# Nanobody variants against the mannitol repressor protein

The target is the mannitol repressor protein from Pasteurellaceae, possibly a single domain of it.

Target sequence: MLQQDQVIEKLSEIATVRGFLAFSTQQISEHIEQLIQRVFRKEDFALKSVVDSLFEHQGPLAELPVRLKLLLGLGVISANTYEDVNAFFQFKLALSDEVEEPTFSSPPVIYFVQQLHCVDLISIPQFSEMKLLNNKDSMQFQMQQIRLEKIIKSSLILGVSEILRSLDVESPI

Starting nanobody, numbered sequentially along the chain: EVQLVESGGGLVQAGGSLRLSCVASGITVSEHGMAWYRQPPGNERDWVATIWRSLKMYADSVKGRFTVSRDNAKNTLYLQMNSLEPEDTATYYCWDYDDRIWGQGTLVTVSS

The two are predicted to dock like this:
Amino acid sequence: MLQQDQVIEKLSEIATVRGFLAFSTQQISEHIEQLIQRVFRKEDFALKSVVDSLFEHQGPLAELPVRLKLLLGLGVISANTYEDVNAFFQFKLALSDEVEEPTFSSPPVIYFVQQLHCVDLISIPQFSEMKLLNNKDSMQFQMQQIRLEKIIKSSLILGVSEILRSLDVESPI
Amino acid sequence: EVQLVESGGGLVQAGGSLRLSCVASGITVSEHGMAWYRQPPGNERDWVATIWRSLKMYADSVKGRFTVSRDNAKNTLYLQMNSLEPEDTATYYCWDYDDRIWGQGTLVTVSS
């Protein structure tokens, strides 16, 4: 499992929205698995074996949505974290059937970001009432779009870091 | 000149359905990112739904009840609203992301 500074560095290197979602959801899944182990396992060999059988591939708690609801119901994660993790996985699924690759400033990404608690919408020009250029063919419009893409990607990197930090609770119960 | 004209709003009882239309001129709706927003009385505009290429996205408050779609032959964006609740009362706006143009809005009132 990568440390958070390594996750941030790798996310920065990823150029595509799909690649970003694939890596971030993989990291979130790994942190959820570790959190499950901290909540449901002690250094009791018998308990470890029982917990592992519940969460293995065919076990009753193998599915991510079930794991998330369990952590929420136990109060281990907040409603905001629960909703943000679900939003990441739902957006990844929604993009799975689309042939065209979105940019970080494409409408679906903009609206995905609007639903996240882990992202500060004020720092994003689309939401902060900046002057926005209308001439799509101008160089100024194209530079504004490139800048917006970088801001959104950076905001999402910070958002993923916040989610992972929320999942690193040392004393969940 | 790009214009978006919403219609189909009105008064409906809770549990009812409405279909909103947004007729576009000056653009081809299928080539743009299009969205529905709503503004409840005395509040800011809230995002409702987006359609981009084949992708459709919805706010959590409307998932499973609302469906966004378009008819390319009529150059029209639709919002099918089912199982309406009083909290859905708002002026609904069509938004063209690519041109950053709003429509005039259409009022939906859901009575209990």

All structures and binding outcomes here are computed predictions, and none comes from an experiment.

## CDR2 and its neighbours

The first variant changes binder Arg53 to His, and its predicted affinity exceeds that of the parent sequence, meaning the best design so far. In CDR2, the arginine lies against the target's loop residues Glu98 and Glu100, while histidine keeps only Glu100. Giving up a positive charge beside two acids is an unexpected way to gain, and the contacts do not explain it. His53 is carried forward.

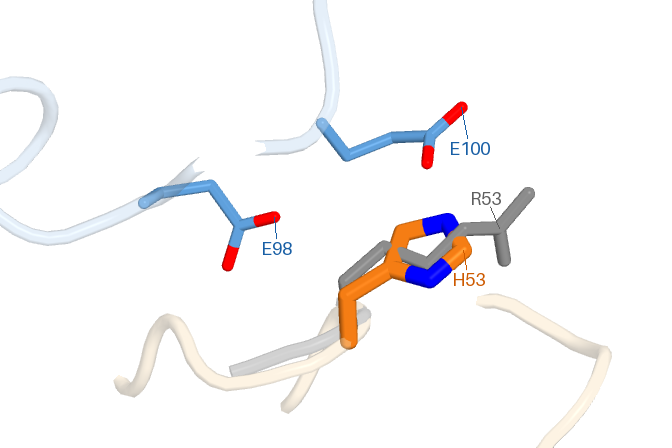
Arg53 to His beside target Glu98 and Glu100, with the old side chain in gray, the new one in orange and target residues in blue. Only one of the repeated predictions is pictured each time, with dashes for its possible hydrogen bonds; some don't hold up in repeat predictions, and the text doesn't count them.

Changing binder Gly33 to Lys has a strongly unfavorable predicted effect on binding. This CDR1 glycine only grazes the target's Pro107, and with lysine the model finds no reliable placement for the nanobody. A long, charged side chain probably has too little room so close to the proline ring. Gly33 stays.

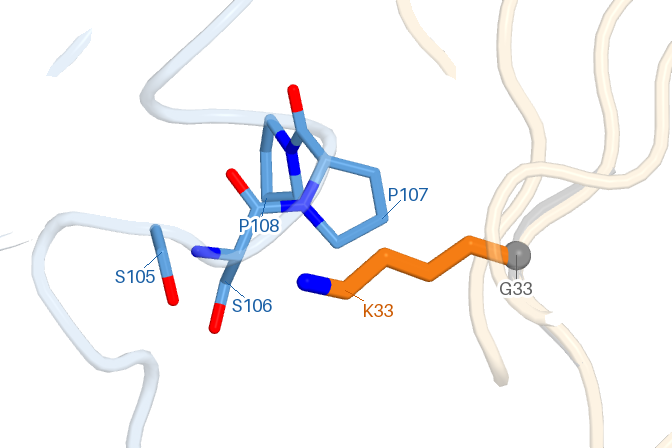
Gly33 to Lys, laid onto the parent's pose, near target Ser105, Ser106, Pro107 and Pro108.

Following the substitution of binder Met57 to Leu, the nanobody is expected to bind much less tightly. This CDR2 methionine rests on the target's helical residues Phe91, Pro108 and Phe112. Leucine keeps the first two but loses Phe112, while binder His53 picks up target Glu98. Both side chains are hydrophobic, so shape is the likely issue: unbranched, flexible methionine can reach between aromatic rings where the shorter, forked leucine cannot. Met57 is retained.

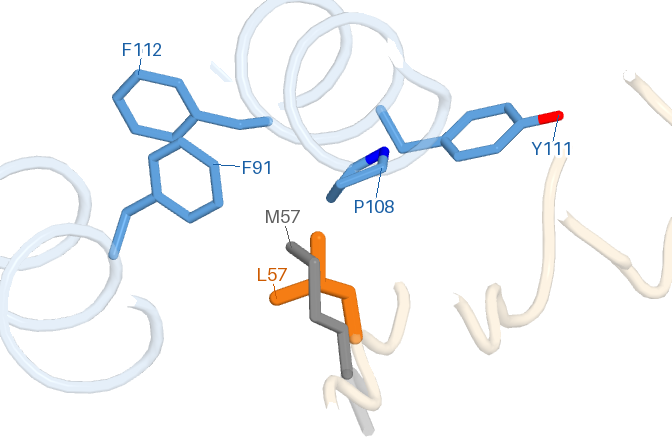
Met57 to Leu among target Phe91, Pro108, Tyr111 and Phe112.

Binder Leu55 to Phe together with Tyr97 to Leu gives a far worse predicted binder. In the parent sequence, Leu55 of CDR2 nestles against the target's Ala94, Leu95 and Pro108. Tyr97 of CDR3 hydrogen bonds to the backbone of target Ser105 and contacts Pro107, Ile110 and Phe127. The variant has no dependable bound structure. Phenylalanine may crowd the site at 55, and leucine cannot make tyrosine's hydrogen bond, but neither change can be blamed alone. Both are discarded.

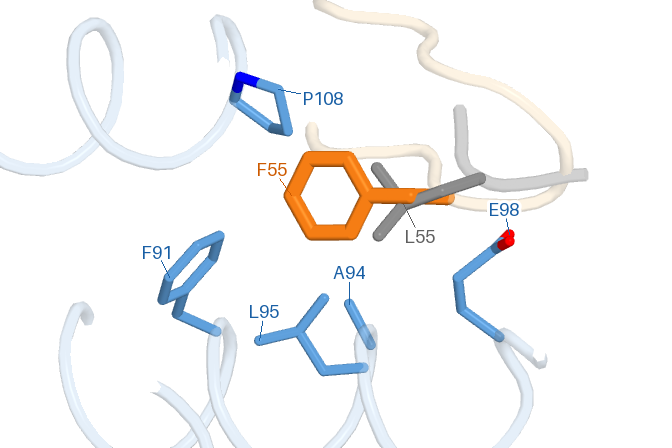
Leu55 to Phe, from the variant that also carries Tyr97 to Leu, near target Phe91, Ala94, Leu95, Glu98 and Pro108.

## The CDR3 loop

In terms of predicted binding, binder Tyr97 to Asn is neither a clear gain nor a clear loss. The small amide still touches the target's Pro107, but gives up Ile110, Phe127 and the hydrogen bond to Ser105. Those interactions therefore seem dispensable. This casts some suspicion on Phe55 in the previous variant, although leucine and asparagine need not behave alike at 97. The parent sequence keeps tyrosine.

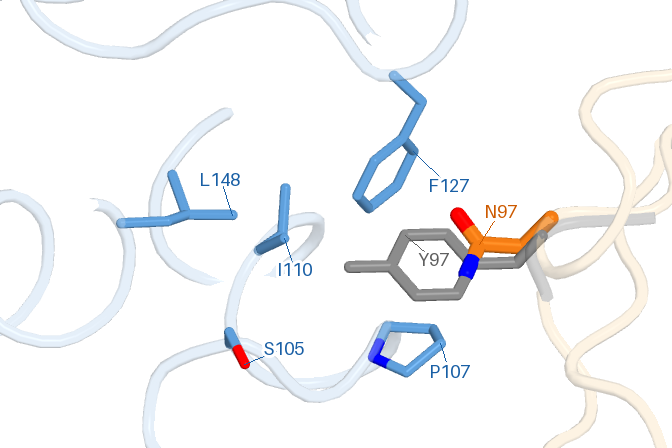
Tyr97 to Asn near target Ser105, Pro107, Ile110, Phe127 and Leu148.

When binder Asp98 changes to Arg, computed affinity drops sharply. The aspartate makes only a glancing contact with Lys136 in a target loop, yet the arginine variant cannot be placed on the target with confidence. A bulky positive group may be repelled by that lysine, so even a marginal contact can restrict which charge is acceptable. Asp98 stays.

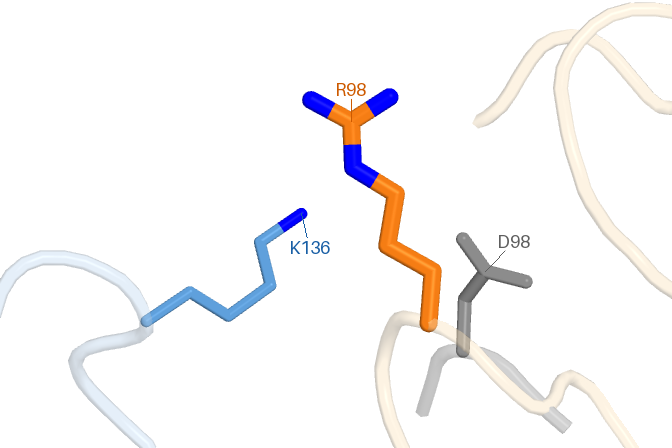
Asp98 to Arg near target Lys136.

With binder Asp99 changed to Gly, predicted affinity roughly equals that of the parent sequence. This aspartate has no lasting contact with the target, and glycine merely brushes the target's Leu132. Unlike its neighbour at 98, this acid appears to matter little. The substitution is not adopted.

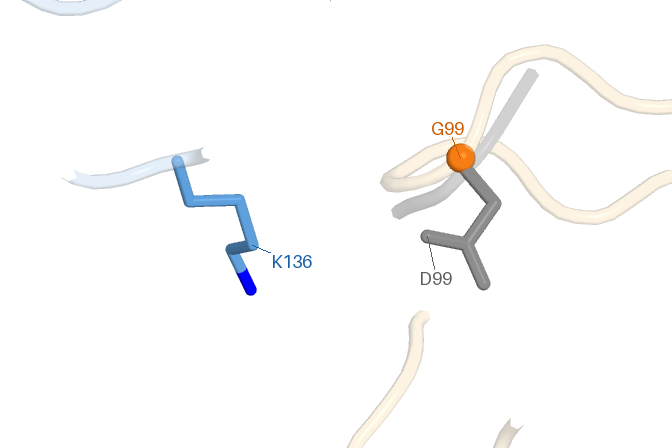
Asp99 to Gly, with target Lys136 nearby.

Combining binder Tyr97 to Gln with Asp98 to Glu has essentially no modelled effect on binding. Glutamine loses the target's Ser105 and Phe127, keeps Pro107 and Ile110, and now both touches and hydrogen bonds to Tyr111. Binder Ala35 and Trp95 also settle against that tyrosine. Glutamate preserves the negative charge at 98 and lightly meets target Pro107, Leu132 and Lys136. The gains and losses may simply cancel, and neither substitution is kept.

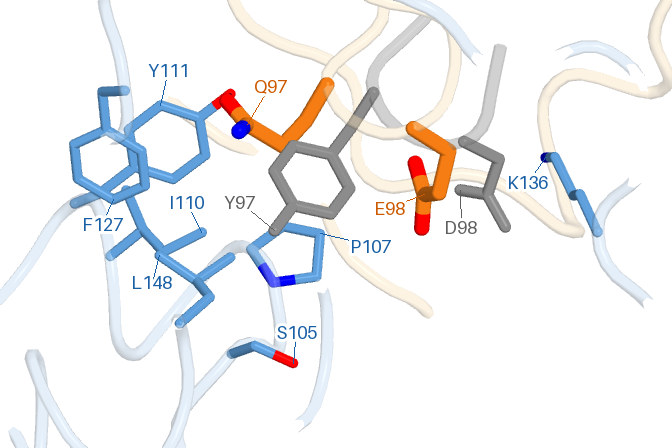
Tyr97 to Gln and Asp98 to Glu near target Ser105, Pro107, Ile110, Tyr111, Phe127 and Lys136.

After binder Arg100 changes to Lys, the nanobody is predicted to bind less tightly. Arginine lies against Met130 in a target loop, whereas lysine contacts Leu132 instead. The charge is the same, so the difference may come from arginine's broad, flat guanidinium group, which offers more surface for packing than lysine's amine. Arg100 remains.

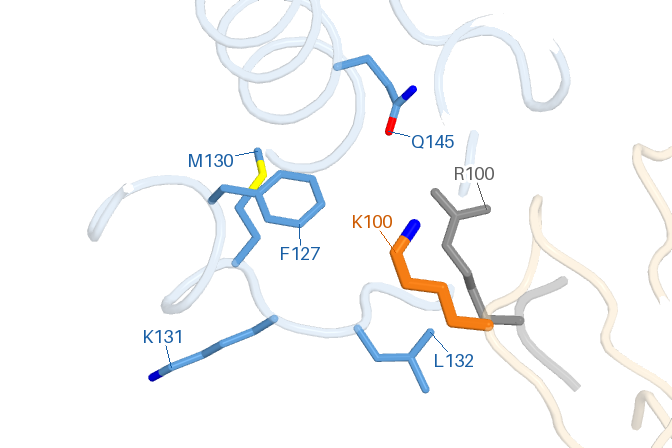
Arg100 to Lys near target Phe127, Met130, Lys131, Leu132 and Gln145.

## Around the target's Pro108 and Tyr111

Changing binder Leu55 to Lys makes a much worse binder in the model. Leucine's contacts with the target's Ala94, Leu95 and Pro108 are all nonpolar, and with lysine no trustworthy complex emerges. Acidic target residues lie nearby, but they probably cannot offset the cost of pushing a charge into this hydrophobic patch. Leu55 is retained.

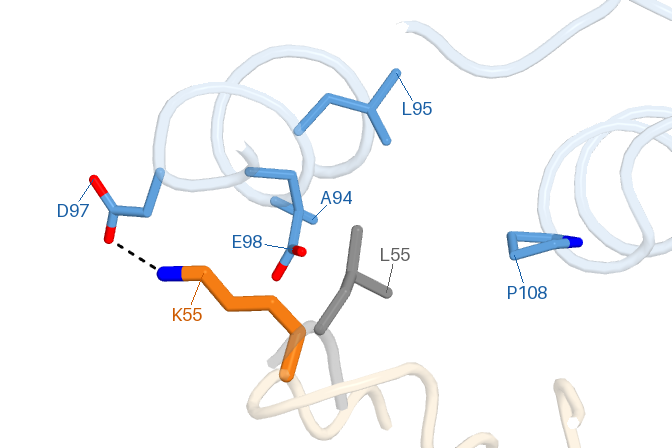
Leu55 to Lys near target Ala94, Leu95, Asp97, Glu98 and Pro108.

For predicted binding, binder Ala35 to Thr is an improvement over the parent sequence. This CDR1 alanine only just reaches the target's helical Tyr111. Threonine presses against the tyrosine and hydrogen bonds to it. Its methyl and hydroxyl groups suit a partner that is part aromatic and part polar, which plausibly explains the gain. Thr35 joins His53 in the parent sequence.

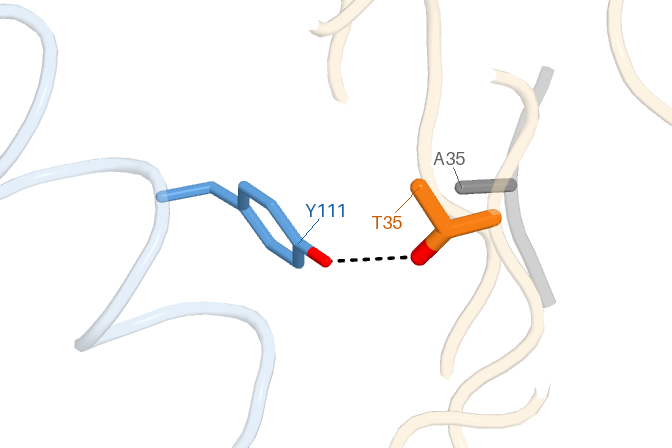
Ala35 to Thr beside target Tyr111.

With binder Thr50 changed to Phe, computed affinity holds about steady. This CDR2 threonine contacts the target's Tyr111, and phenylalanine extends the packing to Pro107 and Pro108. Meanwhile, binder Tyr97 shifts from target Ile110 to Tyr111, and binder Asp98 forms a salt bridge with target Lys136. The ring evidently fits, but a longer set of contacts does not ensure a better prediction. Thr50 stays.

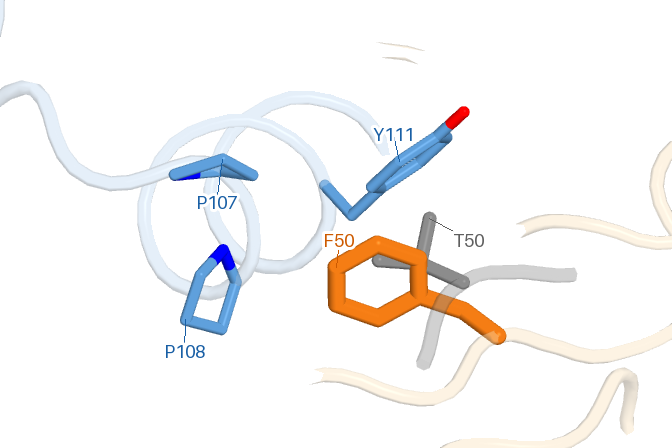
Thr50 to Phe near target Pro107, Pro108 and Tyr111.

The affinity predicted for binder Trp52 to His trails that of the parent sequence by a wide margin. This CDR2 tryptophan spans the target's loop residues Glu98, Glu100, Pro102 and Ser106, as well as the helical Pro107 and Pro108. With histidine, the model no longer settles on a credible complex. Prolines stack well on broad aromatic faces, and the smaller, more polar imidazole probably covers too little of this surface. Trp52 is kept.

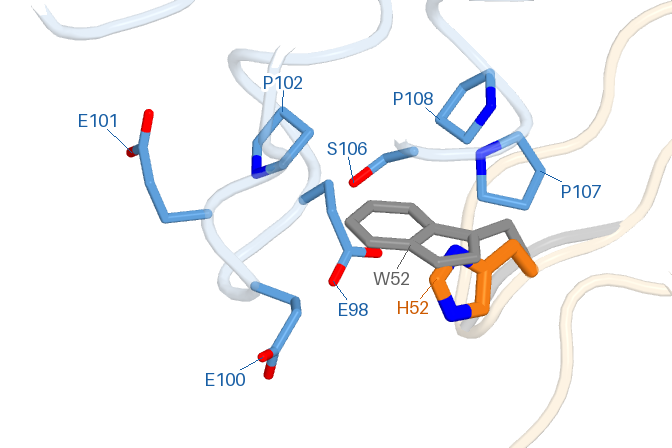
Trp52 to His, laid onto the parent's pose, near target Glu98, Glu100, Pro102, Ser106, Pro107 and Pro108.

## CDR1 and CDR3

Binder Gly33 to Ala together with Tyr97 to Trp has a favorable predicted effect on binding. Alanine's methyl group turns a faint touch on the target's Pro107 into real packing, at a position where lysine was poorly tolerated. Tryptophan gives up the hydrogen bond to target Ser105, keeps Pro107 and Ile110, and adds Tyr111. Binder Asp98 also gains a salt bridge with target Lys136.

Fuller nonpolar coverage around Pro107 is a reasonable explanation, but the credit cannot be assigned to either substitution. The salt bridge is unlikely to be the whole story, since it also appears with Phe50 for no net gain. Ala33 and Trp97 are both carried forward.

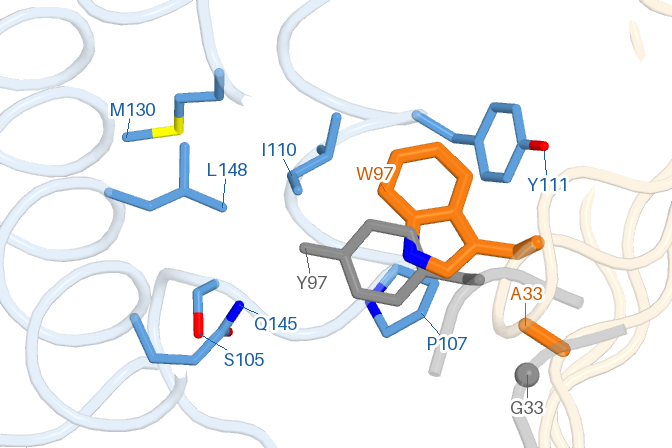
Tyr97 to Trp and Gly33 to Ala near target Ser105, Pro107, Ile110, Tyr111 and Met130.

With binder His32 changed to Asp, the nanobody is expected to bind about as tightly as the parent sequence. Neither residue makes a persistent target contact from this CDR1 position, which fits the indifference to charge. Binder Arg100 loses its contact with target Leu132 at no evident cost. His32 stays.

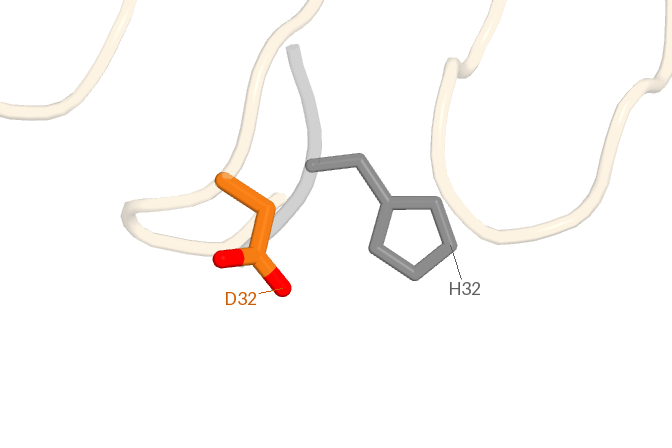
His32 to Asp, with no target residue close enough to be drawn.

## The whole interface

The best design carries Gly33 to Ala, Ala35 to Thr, Arg53 to His and Tyr97 to Trp. Its interface is modelled with confidence, and it is predicted to bind far better than the starting nanobody.

Final sequence: EVQLVESGGGLVQAGGSLRLSCVASGITVSEHAMTWYRQPPGNERDWVATIWHSLKMYADSVKGRFTVSRDNAKNTLYLQMNSLEPEDTATYYCWDWDDRIWGQGTLVTVSS

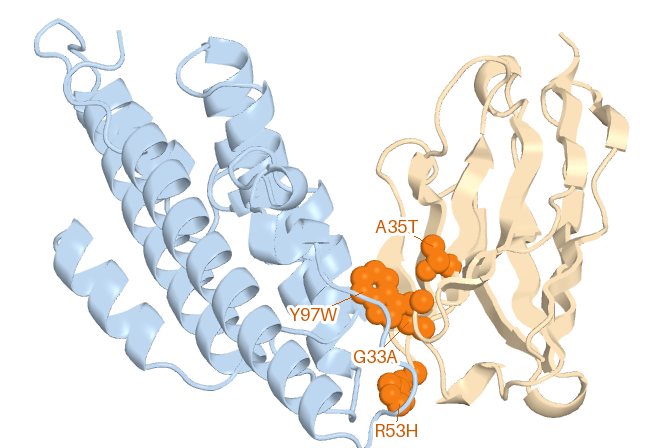
The final complex, with the target in pale blue, the binder in pale orange and the side chains that differ from the start as orange spheres.

The predictions favor a binder that closely covers the target's Pro107, Pro108 and Tyr111 and the nonpolar residues around them. CDR2 carries much of the interface, with a broad tryptophan at 52 across the prolines, a compact leucine at 55 against Ala94 and Leu95, and a flexible methionine at 57 reaching Phe91 and Phe112. At the acidic edge, histidine is preferred to arginine at 53, and binder Ser54 hydrogen bonds to target Glu98.

Target Tyr111 favors a small hydrogen-bonding partner, threonine at binder position 35, and is also flanked by the framework's Trp47. Alanine at 33 and tryptophan at 97 are favored as a pair, although 97 also accepts asparagine. Position 98 is best left acidic near target Lys136, and arginine is preferred to lysine at 100. The substitutions tried at binder positions 32, 50 and 99 make little difference.

The predictions argue against lysine at 33 or 55, a positive charge at 98, histidine in place of Trp52, leucine in place of Met57, and the pairing of Phe55 with Leu97.